# Designing a minibinder for an archaeal metallopeptidase domain-containing protein

A tyrosine, offering both an aromatic face and a hydroxyl group, sits among aliphatic strand residues and flanking loops on the target, a metallopeptidase domain-containing protein from Archaea.

Target sequence: MFVANAYIGRSVEVSGKVTVLSYAEKLEKAQSFEDVYRLVKQLVLERYGLRRGGMGLILADLPPHIAAYHEIGSNAIVVNQAMLNAVYSATKSREMVNSYLFVVLLHEYLHALGFDEKQTRELVREAVSSALPYDHVATKIASTSIYDALPELRKIVIQPTLSKPVLIKDFDTDNLSYIG

Starting binder, 75 residues: SDYEKILDLLLELLQMIMKGEQKSEEFKKIAKETEKLIKKSGNKRLIKKFKKYTKNGYEELSSKSIIILIMDLMD

The two are predicted to dock like this:
């Protein structure tokens, strides 16, 4: 069973009394790619005053050293599904996968907003450190690397997960009614 | 639907490009079928872009061009 399939279910939001959840609590509770992506967009808007819609998400097997990428002008982020599966295999934790995905999507979203690699790395580090504790796995990933943050991943052979890429439906709903 | 079939073929082409297989006979076969379905769809924007991206052969398709086609298809 691949990590992408574990995310097929609809998100379930905590409701009831008004509560203020931290980014760490929201990442722990996230149950979909869109849940994590909403947090990325929220953080970038809060920190930098920037937002865009109309982004797609494609899961595909990429070379083992590539977590994700964004082709300028393509309106999609491509995430390495083999890497998502490796993180889950190493940790058995949806929260760890959510935290990894958060940093990866934040990085590619900033590229989609027009920042180059050097700018993006600095903005990611700044944004994550403002939103999450210094010892949170996402903060460690943003500051160092996935392998430093999750040393158990060093023991995993990253293997292809699917024969076909998957387009994630309902990933970015902000502009569907206004753009389409 | 035709759009679902076109999406499936575009995703397959994308994976093949990422593996470096864009010069293979299988890639050409899938690209030809994709073009046929795109033309059958009557979607003029999609037809025009596919023709542009394959002007000098199907192997000129790139990950960027395929992703643009996927996003246009879903628009």
């Amino acid at each position: 069973m691949f990590v992408a399939n574990a995310y097929i279910g609809r998100s379930v939001e905590v409701s009831g009394k008004v509560t203020v959840l931290s980014y760490a609590e929201k990442l722990e509770k996230a149950q979909s790619f869109e849940d994590v992506y909403r947090l990325v967009k929220q953080l970038v808007l809060e920190r930098y005053g920037l937002r865009r819609g109309g982004m797609g998400l494609i899961l595909a097997d990429l070379p083992p050293h590539i977590a994700a990428y964004h082709e300028i002008g393509s309106n999609a982020i491509v995430v390495n599904q083999a890497m998502l599966n490796a993180v889950y295999s190493a940790t058995k934790s949806r929260e760890m996968v959510n935290s990894y995905l958060f940093v990866v999507l934040l990085h590619e979203y900033l590229h989609a907003l027009g920042f180059d690699e050097k700018q993006t790395r600095e903005l990611v580090r700044e944004a994550v450190s403002s939103a999450l504790p210094y010892d949170h796995v996402a903060t460690k990933i943003a500051s160092t690397s996935i392998y430093d943050a999750l040393p158990e991943l060093r023991k995993i052979v990253i293997q292809p997960t699917l024969s076909k890429p998957v387009l994630i439906k309902d990933f970015d709903t902000d502009n569907l009614s206004y753009i389409g | 639907s035709d759009y679902e079939k076109i999406l499936d073929l575009l995703l397959e082409l994308l994976q093949m490009i990422m593996k470096g297989e864009q010069k293979s006979e299988e890639f050409k076969k899938i690209a030809k079928e994709t073009e046929k379905l795109i033309k059958k769809s009557g979607n003029k924007r999609l037809i025009k872009k596919f023709k542009k991206y394959t002007k000098n052969g199907y192997e000129e398709l790139s990950s960027k061009s395929i992703i643009i086609l996927i996003m246009d298809l879903m628009d």

The binder faces this tyrosine, Tyr69, and its surroundings with helices 1 and 4. Each step alters the template, meaning the best design so far. All structures and outcomes are computed rather than measured, so real binding may differ.

## 1. M18V

M18V is predicted to make the design bind far worse. Met18, on binder helix 1, rests against target Leu62 and Tyr69, whereas the variant cannot be placed reliably. Valine is probably too short to fill this space, and it is a poorer helix former.

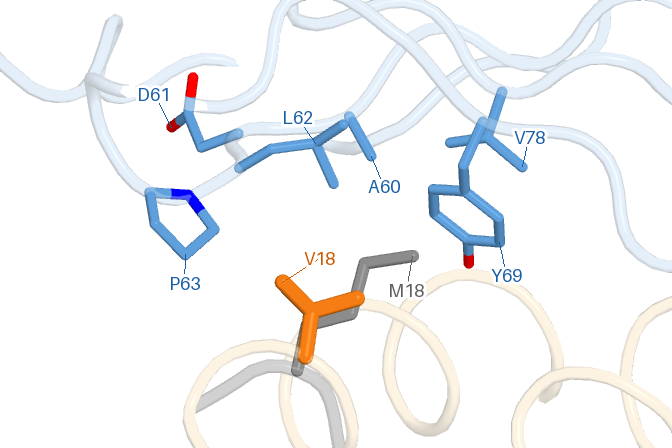
M18V near target Leu62 and Tyr69, with the old side chain gray, the new one orange and target residues blue. In every panel, a dashed line is a polar contact in that particular model; the text follows the consensus of the predictions, so the two can differ.

## 2. K64S

Relative to the template, K64S gives a much poorer predicted binder. Lys64, on binder helix 4, lies against target Glu71 and hydrogen bonds to the backbone of Ile72. Serine yields no dependable pose, perhaps because so small a side chain offers little packing surface.

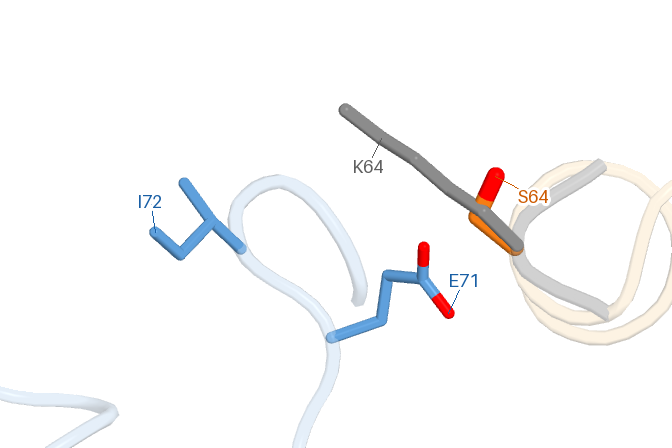
K64S beside target Glu71 and Ile72.

## 3. Q15P

All told, the Q15P variant is expected to bind far more weakly. The binder's Gln15 hydrogen bonds to the backbone of target Asp61 and touches Pro165. Proline lacks the side-chain amide and probably distorts helix 1, which would explain why no convincing complex emerges.

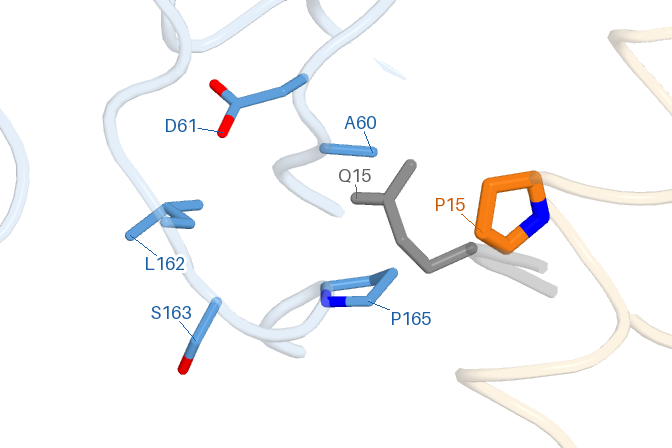
Q15P with target Ala60, Asp61 and Pro165.

## 4. S63R+M74E

Set against the template, S63R+M74E binds tighter in the model and is carried forward. On binder helix 4, Ser63 only grazes target Tyr69 and Glu71, while the longer, positive Arg63 leans on the tyrosine and forms a salt bridge with the glutamate. Binder position 74 touches target Leu167 before and after. Arginine offers a plausible explanation, but neither substitution is tested alone.

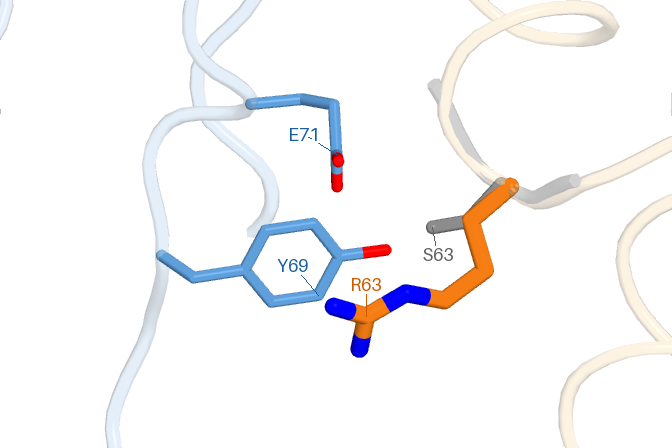
S63R beside target Tyr69 and Glu71.

## 5. D8E+L11F+R63E

D8E+L11F+R63E makes predicted binding far worse. In the template, binder Asp8 skims target Lys164, Leu11 meets target Pro165, and Arg63 pairs with target Glu71. The variant has no trustworthy pose. Glu63 may repel the target's glutamate, and phenylalanine may crowd the interface, but the effects cannot be separated.

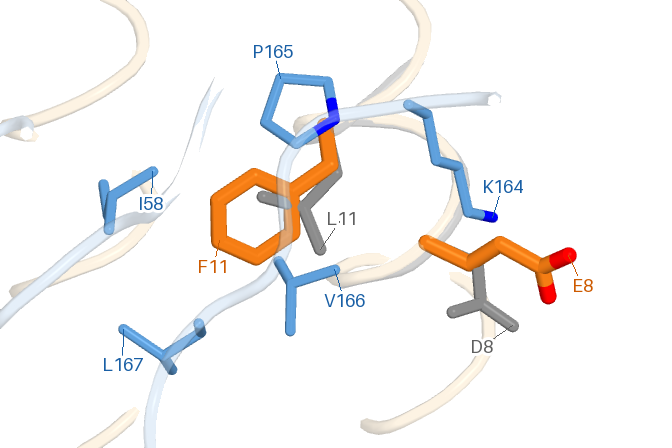
L11F and D8E laid onto the earlier design's pose, near target Ile58, Lys164 and Pro165.

## 6. L61N

Compared with the template, L61N gives a better predicted binder and is kept. Neither side chain at this binder loop position holds a steady target contact. Elsewhere, binder Leu11 gains target Ile58 and Val166, and Glu12 gains target Pro165, while other contacts lapse, including binder Met18 with target Ala60. This exchange does not clearly explain the gain.

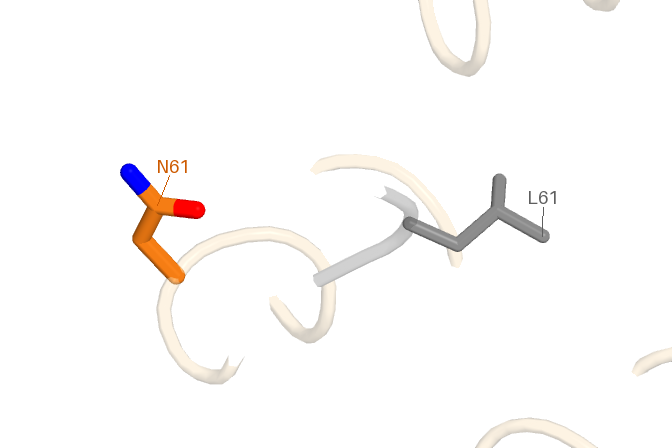
L61N, with the old binder laid onto the new pose and no target residue close enough to draw.

## 7. L14Y

Overall, the L14Y variant is modelled to bind much more weakly. Leu14, on binder helix 1, sits against target Ile58. Tyrosine meets target Val78 instead, and binder Met18 loses target Tyr69. The larger, polar-tipped ring seems to upset the neighbouring packing.

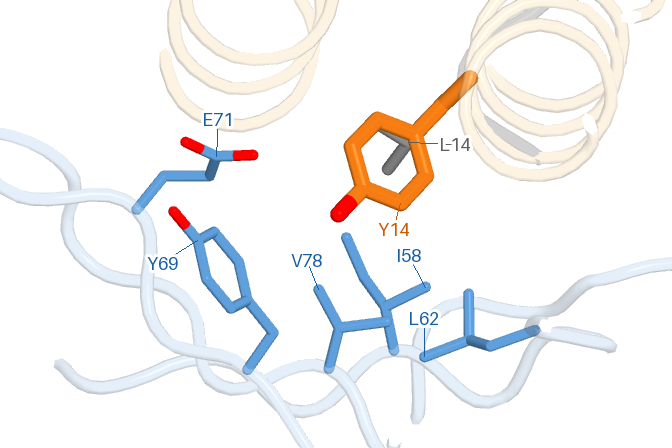
L14Y among target Ile58, Tyr69 and Val78.

## 8. L11V

Versus the template, L11V has far weaker computed binding. The binder's Leu11 spans target Ile58, Pro165 and Val166, but valine keeps only Pro165. The pose shifts: binder Leu14 and Gln15 lose packing with target Ile58 and Asp61, respectively, as helix 4 picks up contacts with target Tyr69 and Lys169. Leucine's reach probably keeps helix 1 seated.

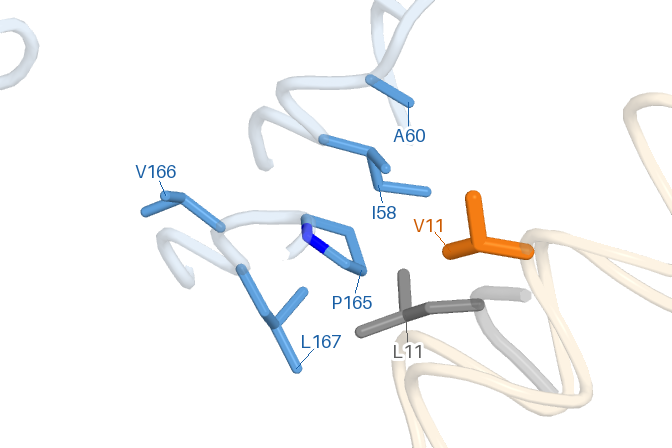
L11V with target Ile58, Pro165 and Val166.

## 9. M18E

M18E is expected to make the design bind much worse. Binder Met18 covers target Leu62 and Tyr69, and with glutamate no reliable arrangement is found. Burying a charge against this largely nonpolar patch is likely to be costly.

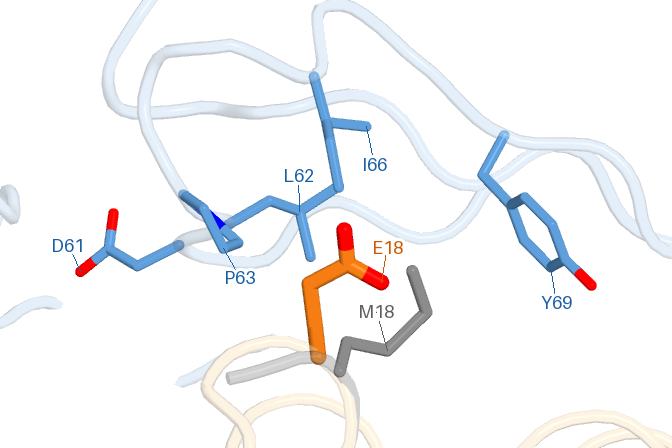
M18E laid onto the earlier design's pose, near target Asp61, Leu62 and Tyr69.

## 10. D8V

Relative to the template, D8V gives a roughly equivalent predicted binder and is not kept. Neither residue at this helix 1 position engages the target steadily, which may explain the tolerance. New contacts elsewhere, including a salt bridge from binder Glu12 to target Lys164, bring no evident benefit.

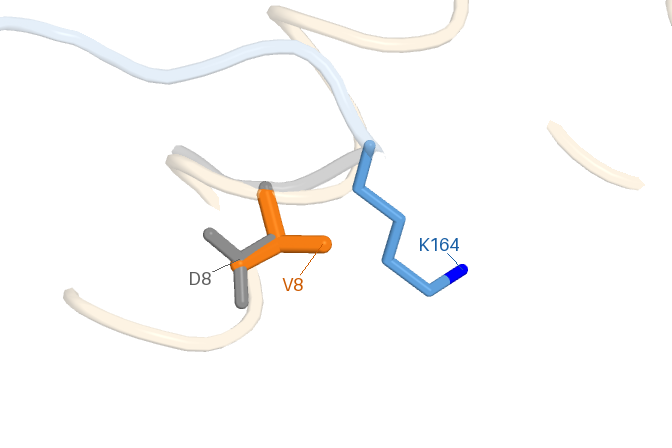
D8V near target Lys164.

## 11. Q15W+M18Y+S62A

All told, Q15W+M18Y+S62A is predicted to bind more strongly and becomes the template. Binder Trp15 gives up glutamine's hydrogen bond to target Asp61 and lies along the target loop at Ser163, Lys164 and Pro165. Binder Tyr18 retains target Leu62 and Tyr69, adds Ala60 and Pro165, and hydrogen bonds to Tyr69. Binder position 62 has no lasting contact either way. The broad rings plausibly cover the site more fully, though this step cannot divide the credit.

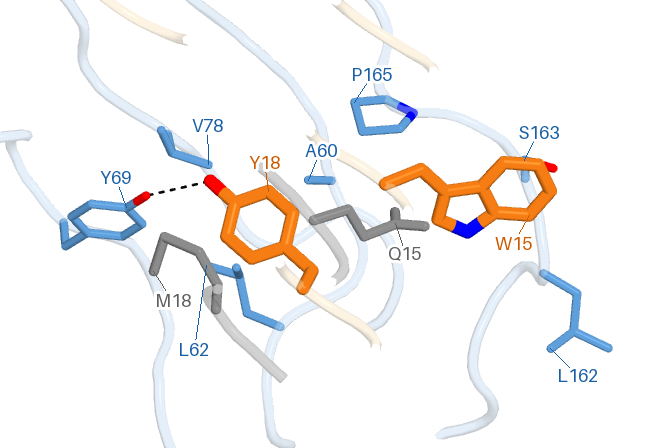
M18Y and Q15W with target Ala60, Leu62, Tyr69, Ser163 and Pro165.

## 12. K64T

K64T and the template bind about the same in the model, so lysine stays. Binder Lys64 touches target Glu71 and Gly73, while threonine both touches and hydrogen bonds to Glu71. A positive charge thus seems dispensable here. Threonine's extra methyl may supply packing that serine lacks, although the template has also changed since step 2.

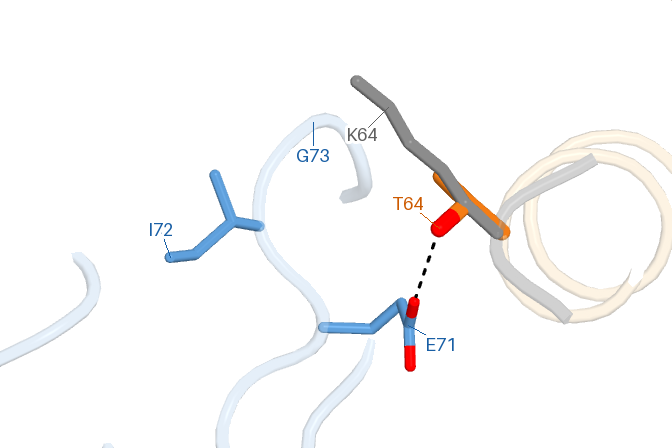
K64T beside target Glu71, Ile72 and Gly73.

## 13. W15H+K64V

W15H+K64V makes computed binding worse. The binder's smaller His15 keeps target Lys164 and Pro165 but loses Ser163. Binder Val64 keeps target Glu71, loses Gly73, and has no side-chain hydrogen bond donor. Binder Arg63 also slips off target Tyr69. Either substitution, or both, could be responsible.

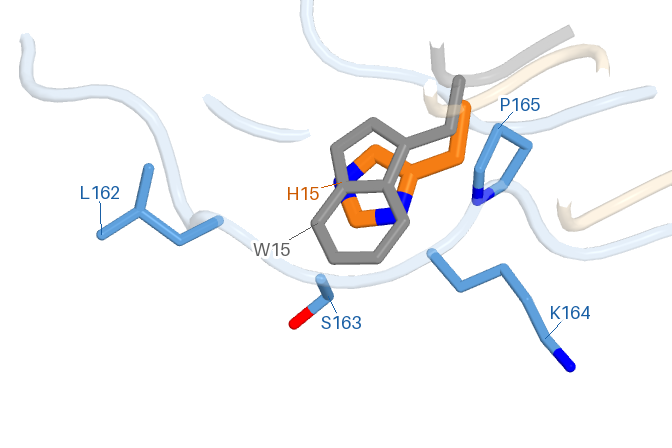
W15H against target Ser163, Lys164 and Pro165.

## 14. Q22E

Compared with the template, Q22E yields a better predicted binder and is carried forward. This binder loop position has no stable target contact as glutamine or as negatively charged glutamate, so the contacts leave the improvement unexplained.

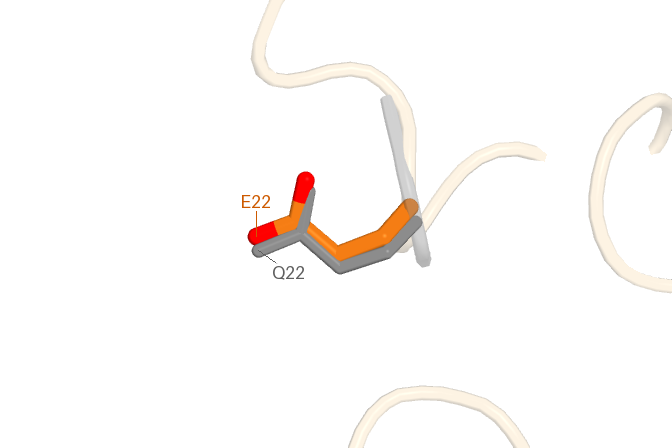
Q22E, with no target residue near enough to be shown.

## 15. W15Q

Overall, the W15Q variant is expected to bind far more weakly. Binder Gln15 regains its hydrogen bond to the backbone of target Asp61 but leaves Ser163 and Lys164. Binder Leu11 also loses target Lys164, and binder Leu14 and Tyr18 lose target Pro165. This reversal isolates tryptophan's contribution and suggests that its broad packing on the loop outweighs the hydrogen bond.

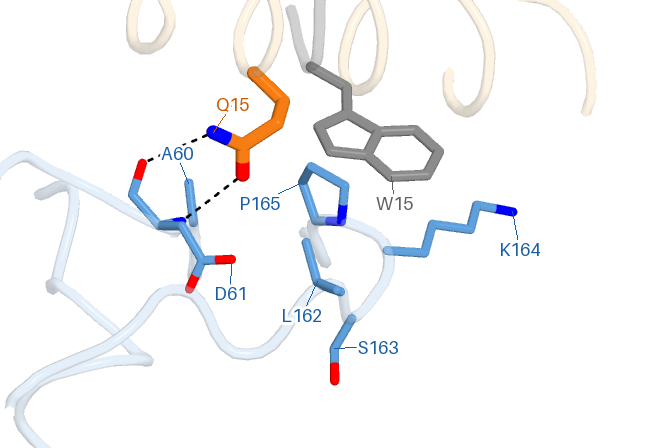
W15Q with target Asp61, Ser163, Lys164 and Pro165.

## 16. L14F+Y18L

Set against the template, L14F+Y18L has weaker predicted binding and is dropped. Binder Phe14 keeps target Ile58 and Pro165 and adds Val78. Binder Leu18, however, only brushes the target and loses tyrosine's packing and hydrogen bond with target Tyr69. That loss is a likely cause, but crowding by Phe14 cannot be excluded.

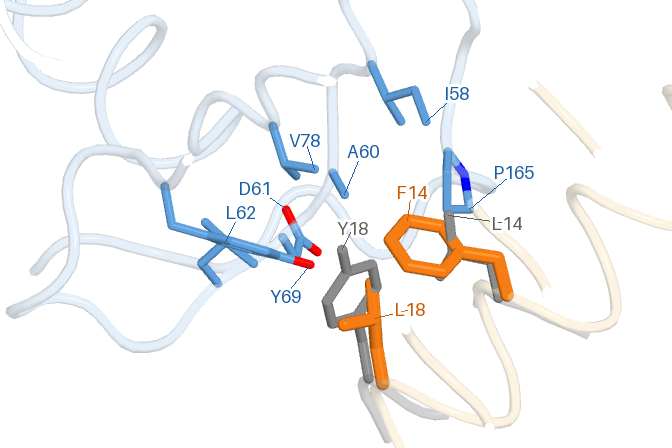
Y18L and L14F among target Ile58, Leu62, Tyr69, Val78 and Pro165.

## The final design

The best design comes from step 14. It carries Q15W+M18Y+Q22E+L61N+S62A+S63R+M74E and is predicted to bind far better than the start, with a confidently modelled interface.

Final sequence: SDYEKILDLLLELLWMIYKGEEKSEEFKKIAKETEKLIKKSGNKRLIKKFKKYTKNGYEENARKSIIILIMDLED

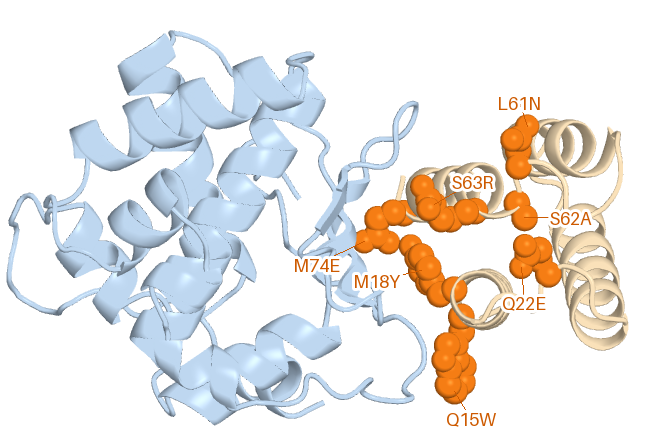
The final complex, with the target pale blue, the binder pale orange and side chains that differ from the start as orange spheres.

## What this target wants from a binder

On binder helix 1, the predictions favor leucines at 11 and 14, which together cover target Ile58, Lys164 and Pro165, and tryptophan at 15 along the target's Ser163 to Pro165 loop. Binder position 18 suits a long or aromatic side chain reaching target Leu62 and Tyr69. The best design uses tyrosine there, though it is never tested alone.

On helix 4, they favor arginine at 63, introduced together with Glu74, facing target Tyr69 and Glu71, and lysine or threonine at 64. The binder's Leu7, Ile67, Ile68, Ile70 and Met71 supply further nonpolar packing but are never varied. Its loop residues Glu22 and Asn61 are favored for reasons the contacts do not reveal.

The predictions argue against valine at binder position 11, tyrosine at 14, proline or a return to glutamine at 15, valine or glutamate at 18, and serine at 64. An acidic residue at 63, opposite target Glu71, is probably also best avoided, although that evidence comes from combined substitutions.